The target is a polyketide cyclase/dehydrase from Actinomycetes, with this sequence: MTVPIDPAEFLVTIKPKHTMYQTTVLDADPDTVWAEIRNVLNLVKILFGDTVGNSHWVDGGSPELVPSRYEFTMLQNQGLVQQEVAGRNEVDRSLTYRTLAPVLCLYDYVATYRVFPVTNEPGRSFLEYRREFMVTDDAAPEIVQGLMAMMDNQISVVRDYFAPPQQ

The starting design is a helical minibinder of 87 residues: SSDELKRFVMLLLRNQLRRIRRQQRRLDELAREARSYSGDERREAERQIERLRRELRRKARQYRGALADLEAGNSDGVIPAVMALIF

The two are predicted to dock like this:
Amino acid sequence: MTVPIDPAEFLVTIKPKHTMYQTTVLDADPDTVWAEIRNVLNLVKILFGDTVGNSHWVDGGSPELVPSRYEFTMLQNQGLVQQEVAGRNEVDRSLTYRTLAPVLCLYDYVATYRVFPVTNEPGRSFLEYRREFMVTDDAAPEIVQGLMAMMDNQISVVRDYFAPPQQ
Amino acid sequence: SSDELKRFVMLLLRNQLRRIRRQQRRLDELAREARSYSGDERREAERQIERLRRELRRKARQYRGALADLEAGNSDGVIPAVMALIF
Repeated sequence: MTVPIDPAEFLVTIKPKHTMYQTTVLDADPDTVWAEIRNVLNLVKILFGDTVGNSHWVDGGSPELVPSRYEFTMLQNQGLVQQEVAGRNEVDRSLTYRTLAPVLCLYDYVATYRVFPVTNEPGRSFLEYRREFMVTDDAAPEIVQGLMAMMDNQISVVRDYFAPPQQ
Repeated sequence: SSDELKRFVMLLLRNQLRRIRRQQRRLDELAREARSYSGDERREAERQIERLRRELRRKARQYRGALADLEAGNSDGVIPAVMALIF
């Protein structure tokens, strides 16, 4: 008689699903924006700068391959993020990535970002950022709200990165 | 504000530590159940349980360390690190 002990099965609880949909206008043309963020690790550097250490591709991954796995660590080994580019569409200027191992209270995390042109504004872009995830069933509503606020901060960091220099 | 973000990060880390303690108790239950298995089934279950125990201990040490740093007023590295975890 065998009891399967799969880490995903053991750690799975009843998890409410959440979706976040974030948008912003960027002050750069779609090709300029996409050239920087079609490599997801460039987006990680834009978002977190020197806080993230040792970002690298693993298991034969590369900026060009799909699927392609990568890791990054916080300074002084305070945590490991293990993720995979699950899709990239160069025509749509979109990328989908997912977390391979649960992080904090987040489970089944998948995100897609896509860069659109803005009609009649060739020097600007519209960024669409969709996240889907589950949280542990004991996460209080204020934890979910705080996670969503931190995710909102991330889109603002991208907007500020592409903003024109101030005088 | 900086204080609001610190408070949220501490709340999140404490929530995660409570969850880890529950998972450790669940693993102890599984370990007791596995003693009734025989042969290769028992050995495989014991290997998986020990792997999961090591993972939970590692996470608990990291989260307790981050909490101690925040409580000591040493938040400069901890808050950005937690923000990167939710990428």

The binder's first helix lays Phe8 against the target helix bearing Ile143, Leu147 and Met150, while binder Asn15, Arg19 and Arg22 meet the target loop around Asp138. The second helix passes the target's N-terminal stretch. The third runs by target Met74 and Leu104 and leads to the binder's last residue, Phe87, which sits among hydrophobic target side chains.

Nothing here is measured in a lab; every structure and outcome is a computed prediction. Each step mutates the parent sequence, meaning the best design up to that point.

## Step 1: L12M/F87I

True or false: the L12M/F87I variant is predicted to outperform the parent sequence in binding the target.

Result: False, it is predicted to do far worse, and no reliable complex emerges. Binder Phe87 normally nestles among target Val40, Leu43, Val44, Leu47, Phe48, Phe72 and Tyr97, and a smaller, branched isoleucine probably fills that pocket poorly. Binder Leu12, which only grazes target Leu104 and Ile143, changes too and may share the blame.

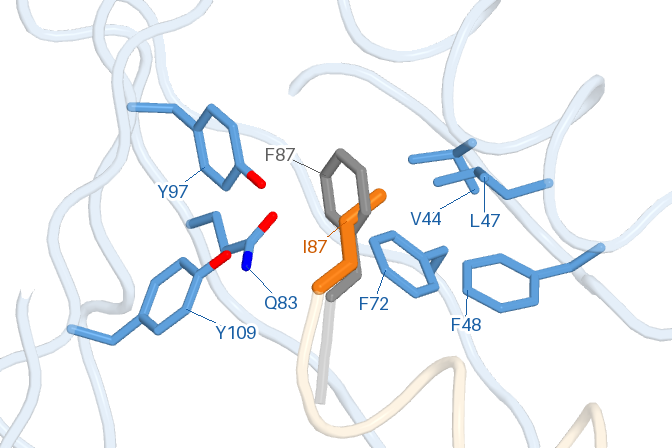
F87I is shown with target Phe48, Phe72 and Tyr97, the old side chain in gray, the new one in orange and target residues in blue. Each close-up shows one of several predicted models, with close polar atoms joined by dashes; a bond that most other predictions lack is treated as absent in the text.

## Step 2: F8H/Q23Y/L85K

Does F8H/Q23Y/L85K make this a weaker binder in the prediction?

Result: Yes, far weaker, with no dependable placement on the target. Histidine brings polarity to binder Phe8's hydrophobic site, and lysine brings charge to where binder Leu85 lies against target Met74, Val103 and Leu104. Either could be costly, as could a bulky binder Tyr23 beside target Leu11.

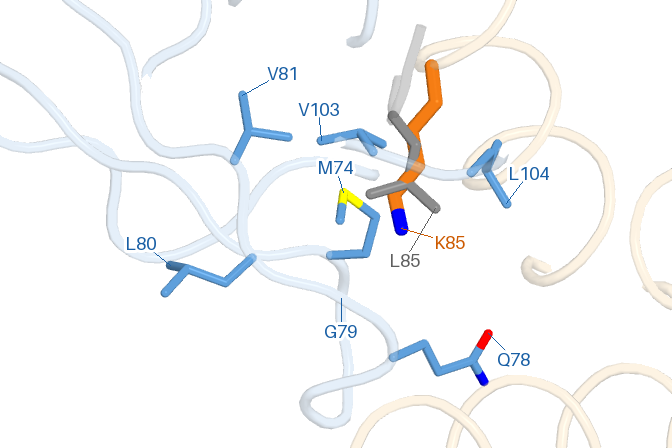
L85K, laid onto the parent's pose, is shown with target Met74, Val103 and Leu104.

## Step 3: F8M/F87E

Is predicted binding lower or higher after F8M/F87E?

Result: Much lower, and the binder finds no convincing position. Methionine keeps binder position 8 hydrophobic, though without a ring. Glutamate at binder position 87 seems the harsher mutation, since it would have to bury a charge in a greasy pocket.

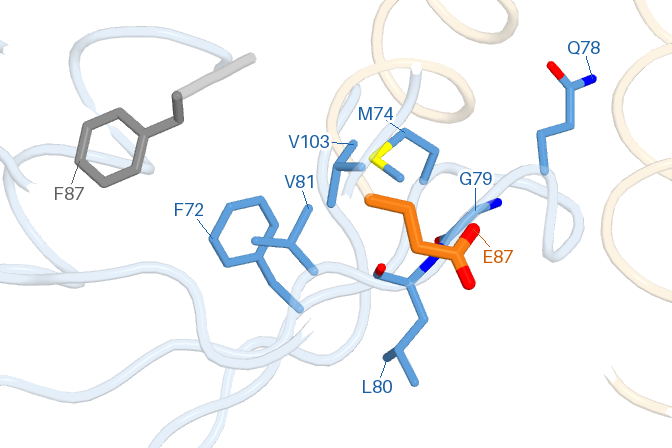
F87E, laid onto the parent's pose, is shown with target Phe72, Met74 and Val103.

## Step 4: L5E/N15Q

Is the L5E/N15Q variant expected to retain less affinity than the parent sequence?

Result: No, it is expected to retain about the same, and the parent stays. Binder Gln15 reproduces the asparagine's hydrogen bond to the target Asp138 backbone and its contact with Ile143. Binder position 5 trades a hydrophobic contact with target Met150 for a hydrogen bond to Asn153, apparently an even exchange.

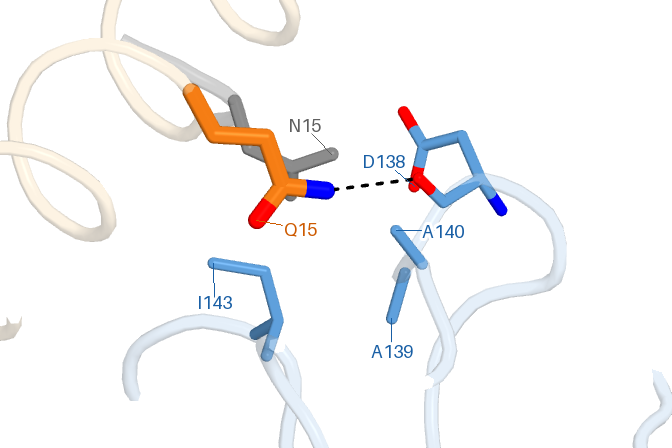
N15Q is shown with target Asp138, Ala139 and Ile143.

## Step 5: R22K/Q23N

Is the R22K/Q23N variant predicted to bind more tightly than the parent sequence?

Result: No, predicted binding is essentially unchanged, so neither mutation is kept. Binder Lys22 preserves the salt bridge to target Asp138, suggesting that either positive side chain serves. The shorter binder Asn23 touches target Phe10 in place of Leu11.

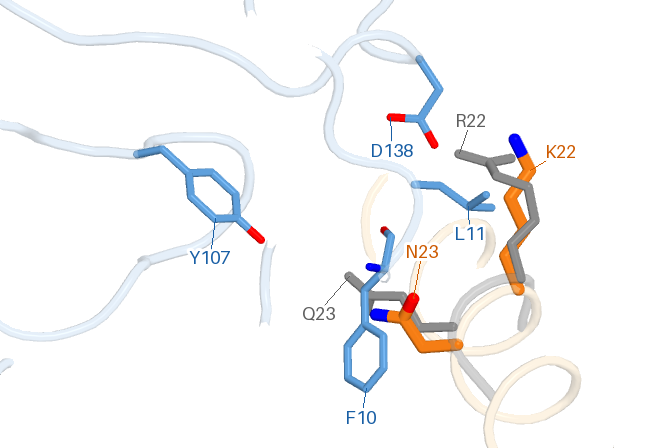
Q23N and R22K are shown with target Phe10, Leu11 and Asp138.

## Step 6: L5Q/N15H/R19Q

True or false: the L5Q/N15H/R19Q variant is predicted to outperform the parent sequence.

Result: True, it is predicted to bind better and becomes the parent. Binder His15 gives up the asparagine's backbone hydrogen bond but forms one to target Thr136 and rests against Asp138, Ala139 and Ile143. Binder Gln19 replaces the arginine's salt bridges to target Asp137 and Asp138 with a hydrogen bond to Asp138. Binder Gln5 leaves target Met150 and just brushes Asn153. Close fit may matter more than added charge at this loop, though no mutation is tested alone.

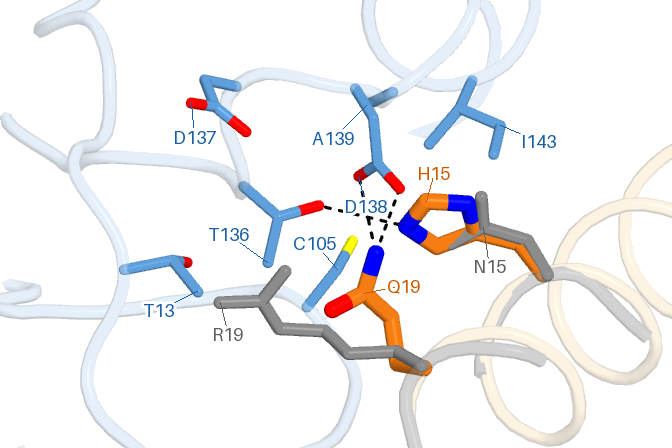
R19Q and N15H are shown with target Thr136, Asp137, Asp138 and Ile143.

## Step 7: F8L/L85A/F87L

Does F8L/L85A/F87L make this a weaker binder in the prediction?

Result: Yes, weaker, as all three side chains shrink. Binder Leu87 still reaches target Phe48, Phe72 and Tyr97 but loses Val40, Leu43, Val44 and Leu47. Binder Leu8 loses target Ile143 and Leu147, and binder Ala85 keeps only target Leu104. Hydrophobic character without enough bulk seems insufficient somewhere among these sites.

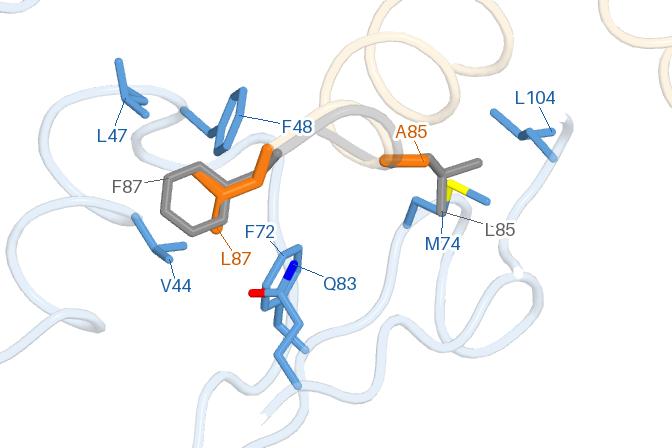
F87L and L85A are shown with target Phe48, Phe72, Met74 and Leu104.

## Step 8: F8Q/E29M

Is predicted binding lower or higher after F8Q/E29M?

Result: Lower. Binder Gln8 stays against target Gly146 but loses Ile143, Leu147 and Met150. Glycine has no side chain, so it likely leaves a shallow hollow that suits a flat ring. Binder position 29 goes from grazing target Phe10 to no lasting contact, making F8Q the likelier cause.

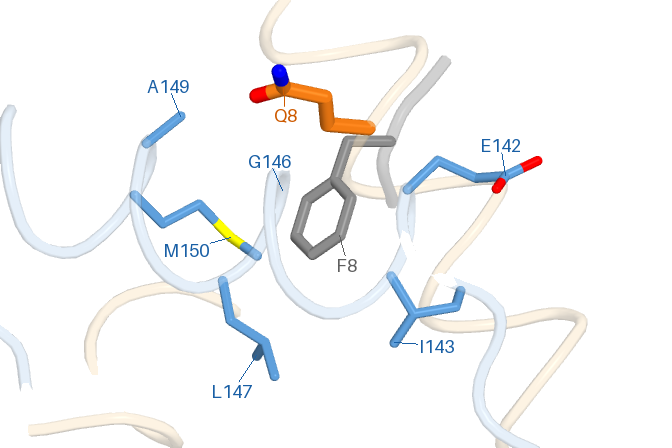
F8Q is shown with target Ile143, Gly146, Leu147 and Met150.

## Step 9: Q48F/M83A/L85A

Is the Q48F/M83A/L85A variant expected to retain less affinity than the parent sequence?

Result: No, it is expected to hold more, and all three mutations carry forward. Binder Phe48 keeps the glutamine's contact with target Pro7 and adds Phe10, a natural partner for an aromatic ring. Binder Ala83 gives up target Met150 and Asn153 but makes a backbone hydrogen bond to Gln154, while binder Val82 now meets Met150. Binder Ala85 only skims the leucine's former partners. The credit cannot be divided, but tolerance of L85A here suggests that step 7 suffered mainly from losing its phenylalanines.

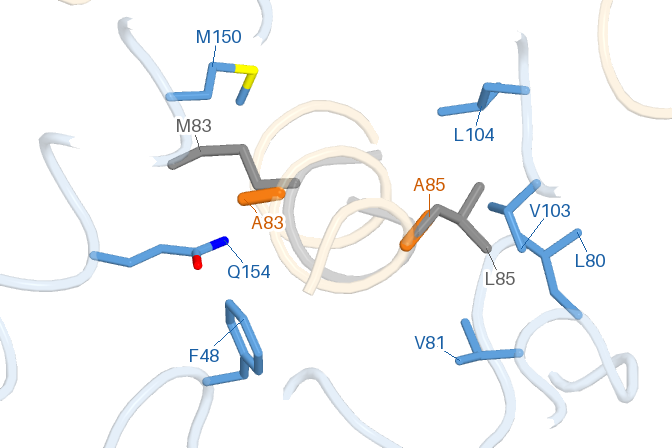
L85A and M83A are shown with target Leu104, Met150 and Gln154.

## Step 10: L12V/F48L/L52I

Is the L12V/F48L/L52I variant predicted to bind more tightly than the parent sequence?

Result: No, predicted binding is weaker. Binder Leu48 shifts from target Pro7 and Phe10 to Val3 and Ile5, and binder Ile52 keeps Pro7 but loses Ala8 and Phe10. Binder Val12 exchanges target Leu104 for Cys105. Uncovering target Phe10 is a plausible cost, and valine and isoleucine also favor helices less than leucine does.

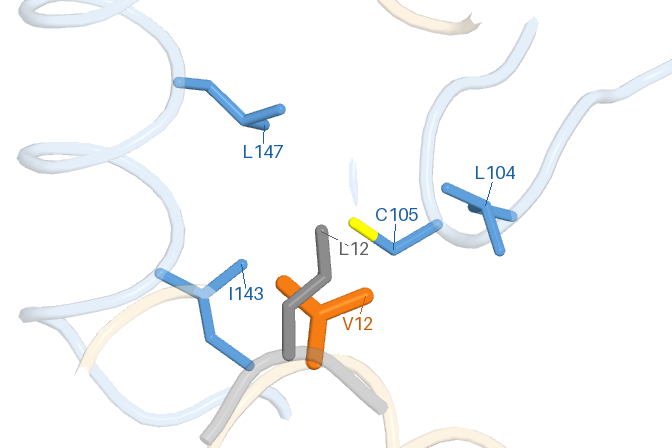
L12V is shown with target Leu104, Cys105 and Ile143.

## Step 11: R58S/A66G/A81S

True or false: the R58S/A66G/A81S variant is predicted to outperform the parent sequence.

Result: False, the two are predicted to roughly tie, and the parent stays. Binder Arg58 has only a glancing contact with target Gln78 to lose, and binder position 66 has no lasting contact either way. Binder Ser81 remains small and stays against target Met74, exchanging Leu75 for Gln78.

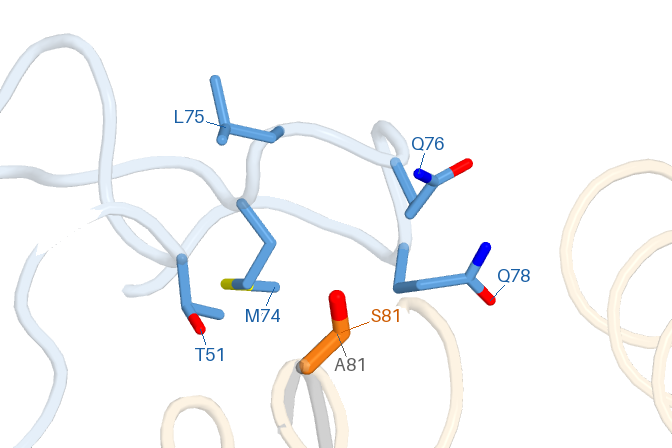
A81S is shown with target Met74, Leu75 and Gln78.

## Step 12: Q16M/P80A

Does Q16M/P80A make this a weaker binder in the prediction?

Result: No, a stronger one, and it becomes the parent. Binder Met16 gives up the glutamine's hydrogen bonds to the backbone of target Leu104 and Cys105 but still lies against both, and their nonpolar side chains may suit it better. Binder Ala80 touches target Thr51 as the proline does and may steady the third helix. The contacts alone do not explain the gain.

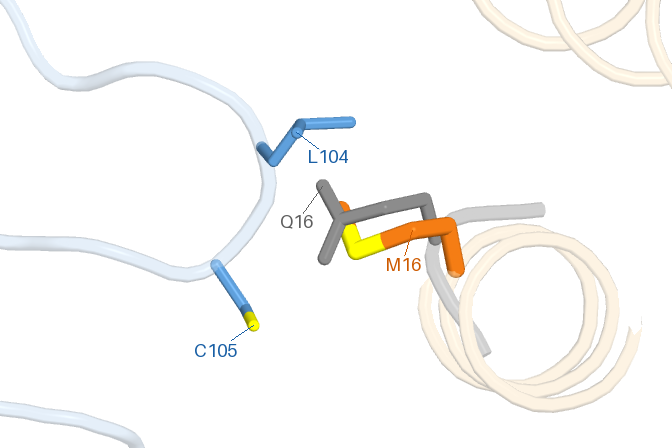
Q16M is shown with target Leu104 and Cys105.

## Step 13: L11P/Q19R

Is predicted binding lower or higher after L11P/Q19R?

Result: Much lower. Binder Arg19 keeps the hydrogen bond to target Thr136 and adds a salt bridge to Asp138, while binder Pro11 nearly loses the leucine's contact with target Ile143. Proline is the main suspect, because it breaks helical hydrogen bonding, here one turn from binder Phe8.

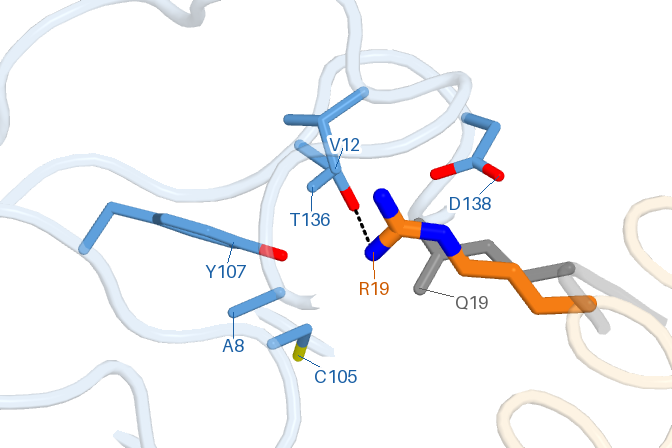
Q19R is shown with target Thr136 and Asp138.

## Step 14: F8Q/V78T/A83S

Is the F8Q/V78T/A83S variant expected to retain less affinity than the parent sequence?

Result: Yes, it is expected to retain less. Binder Gln8 again touches only target Gly146, and binder Leu11 slips off target Ile143. Binder Thr78 loses the valine's faint contact with target Gln78. Binder Ser83 adds a side-chain hydrogen bond to target Gln154, which apparently cannot repay these losses.

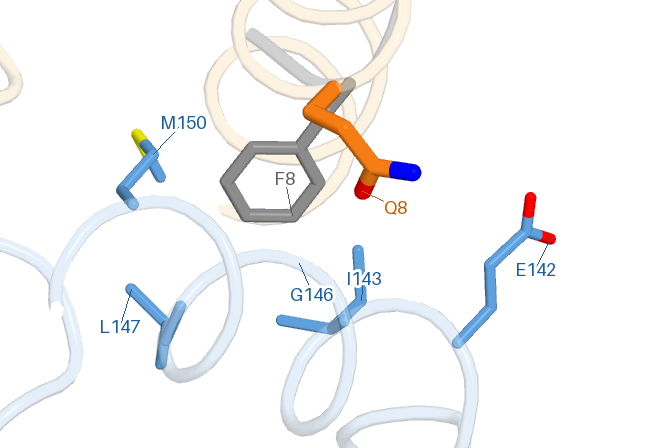
F8Q is shown with target Ile143, Gly146, Leu147 and Met150.

## Step 15: F8L/V78R/F87G

Is the F8L/V78R/F87G variant predicted to bind more tightly than the parent sequence?

Result: No, predicted binding is far weaker, and no trustworthy complex forms. Glycine at binder position 87 leaves nothing to fill the pocket. F8L still allows a modelled complex in step 7, which points toward F87G, although binder Arg78, a large charged residue near target Gln78, may contribute.

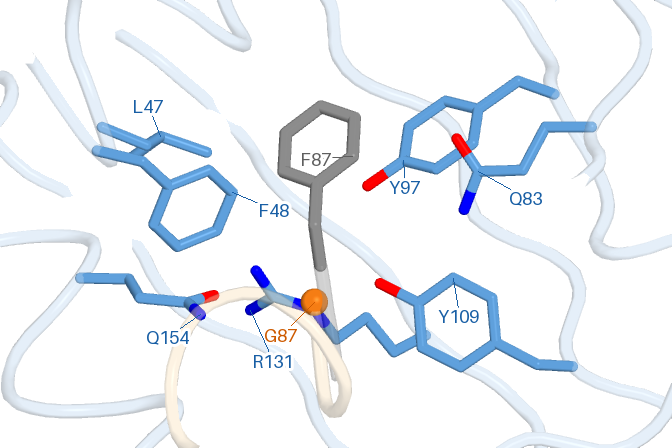
F87G is shown with target Leu47, Phe48, Tyr97 and Tyr109.

## Step 16: F8S/I79V

True or false: the F8S/I79V variant is predicted to outperform the parent sequence.

Result: False, it is predicted to do worse. Binder Ser8 hardly reaches target Gly146, and binder Leu11 and Ile86 lose target Ile143 and Met150, respectively. Binder Val79 brushes target Met150 just as isoleucine does, so the missing ring is the likelier cause. A new salt bridge from binder Arg7 to target Glu142 does not compensate.

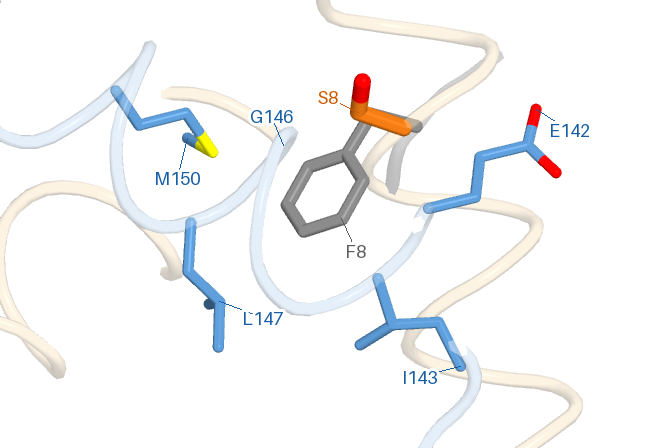
F8S is shown with target Ile143, Gly146, Leu147 and Met150.

## What the target wants

The best design overall comes from step 12, carries L5Q/N15H/Q16M/R19Q/Q48F/P80A/M83A/L85A, and is predicted to bind far better than the start: SSDEQKRFVMLLLRHMLRQIRRQQRRLDELAREARSYSGDERREAERFIERLRRELRRKARQYRGALADLEAGNSDGVIAAVAAAIF

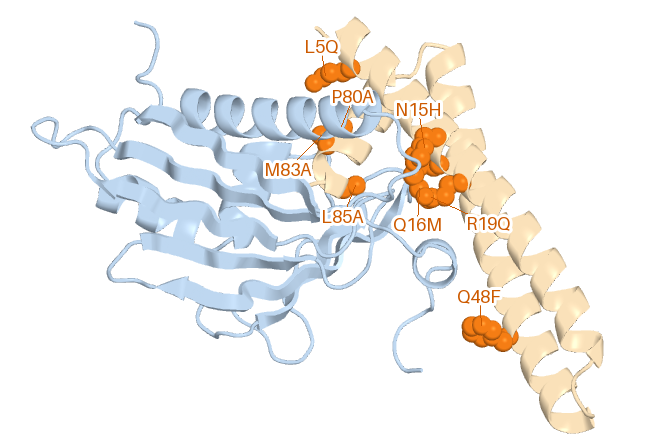
The whole final complex is shown with the target in pale blue, the binder in pale orange and side chains that differ from the start as orange spheres.

The predictions favor two aromatic anchors on the binder: Phe87 in the pocket lined by target Val44, Leu47, Phe48, Phe72 and Tyr97, and Phe8 across target Ile143, Gly146, Leu147 and Met150. Every variant replacing either fares worse, though always with other mutations present. Binder Leu11 and Ile86 extend this hydrophobic contact.

Around the anchors, the predictions favor binder Met16 against target Leu104 and Cys105, and binder Phe48 and Leu52 over target Phe10. At the target's Asp138 loop they favor binder His15, Gln19 and a positive charge at position 22. Alanine is enough at binder positions 80, 83 and 85.

They disfavor smaller or polar replacements for the anchors, charges aimed at hydrophobic patches and proline within the first helix. In these models, an extra hydrogen bond or salt bridge does not make up for lost hydrophobic fit.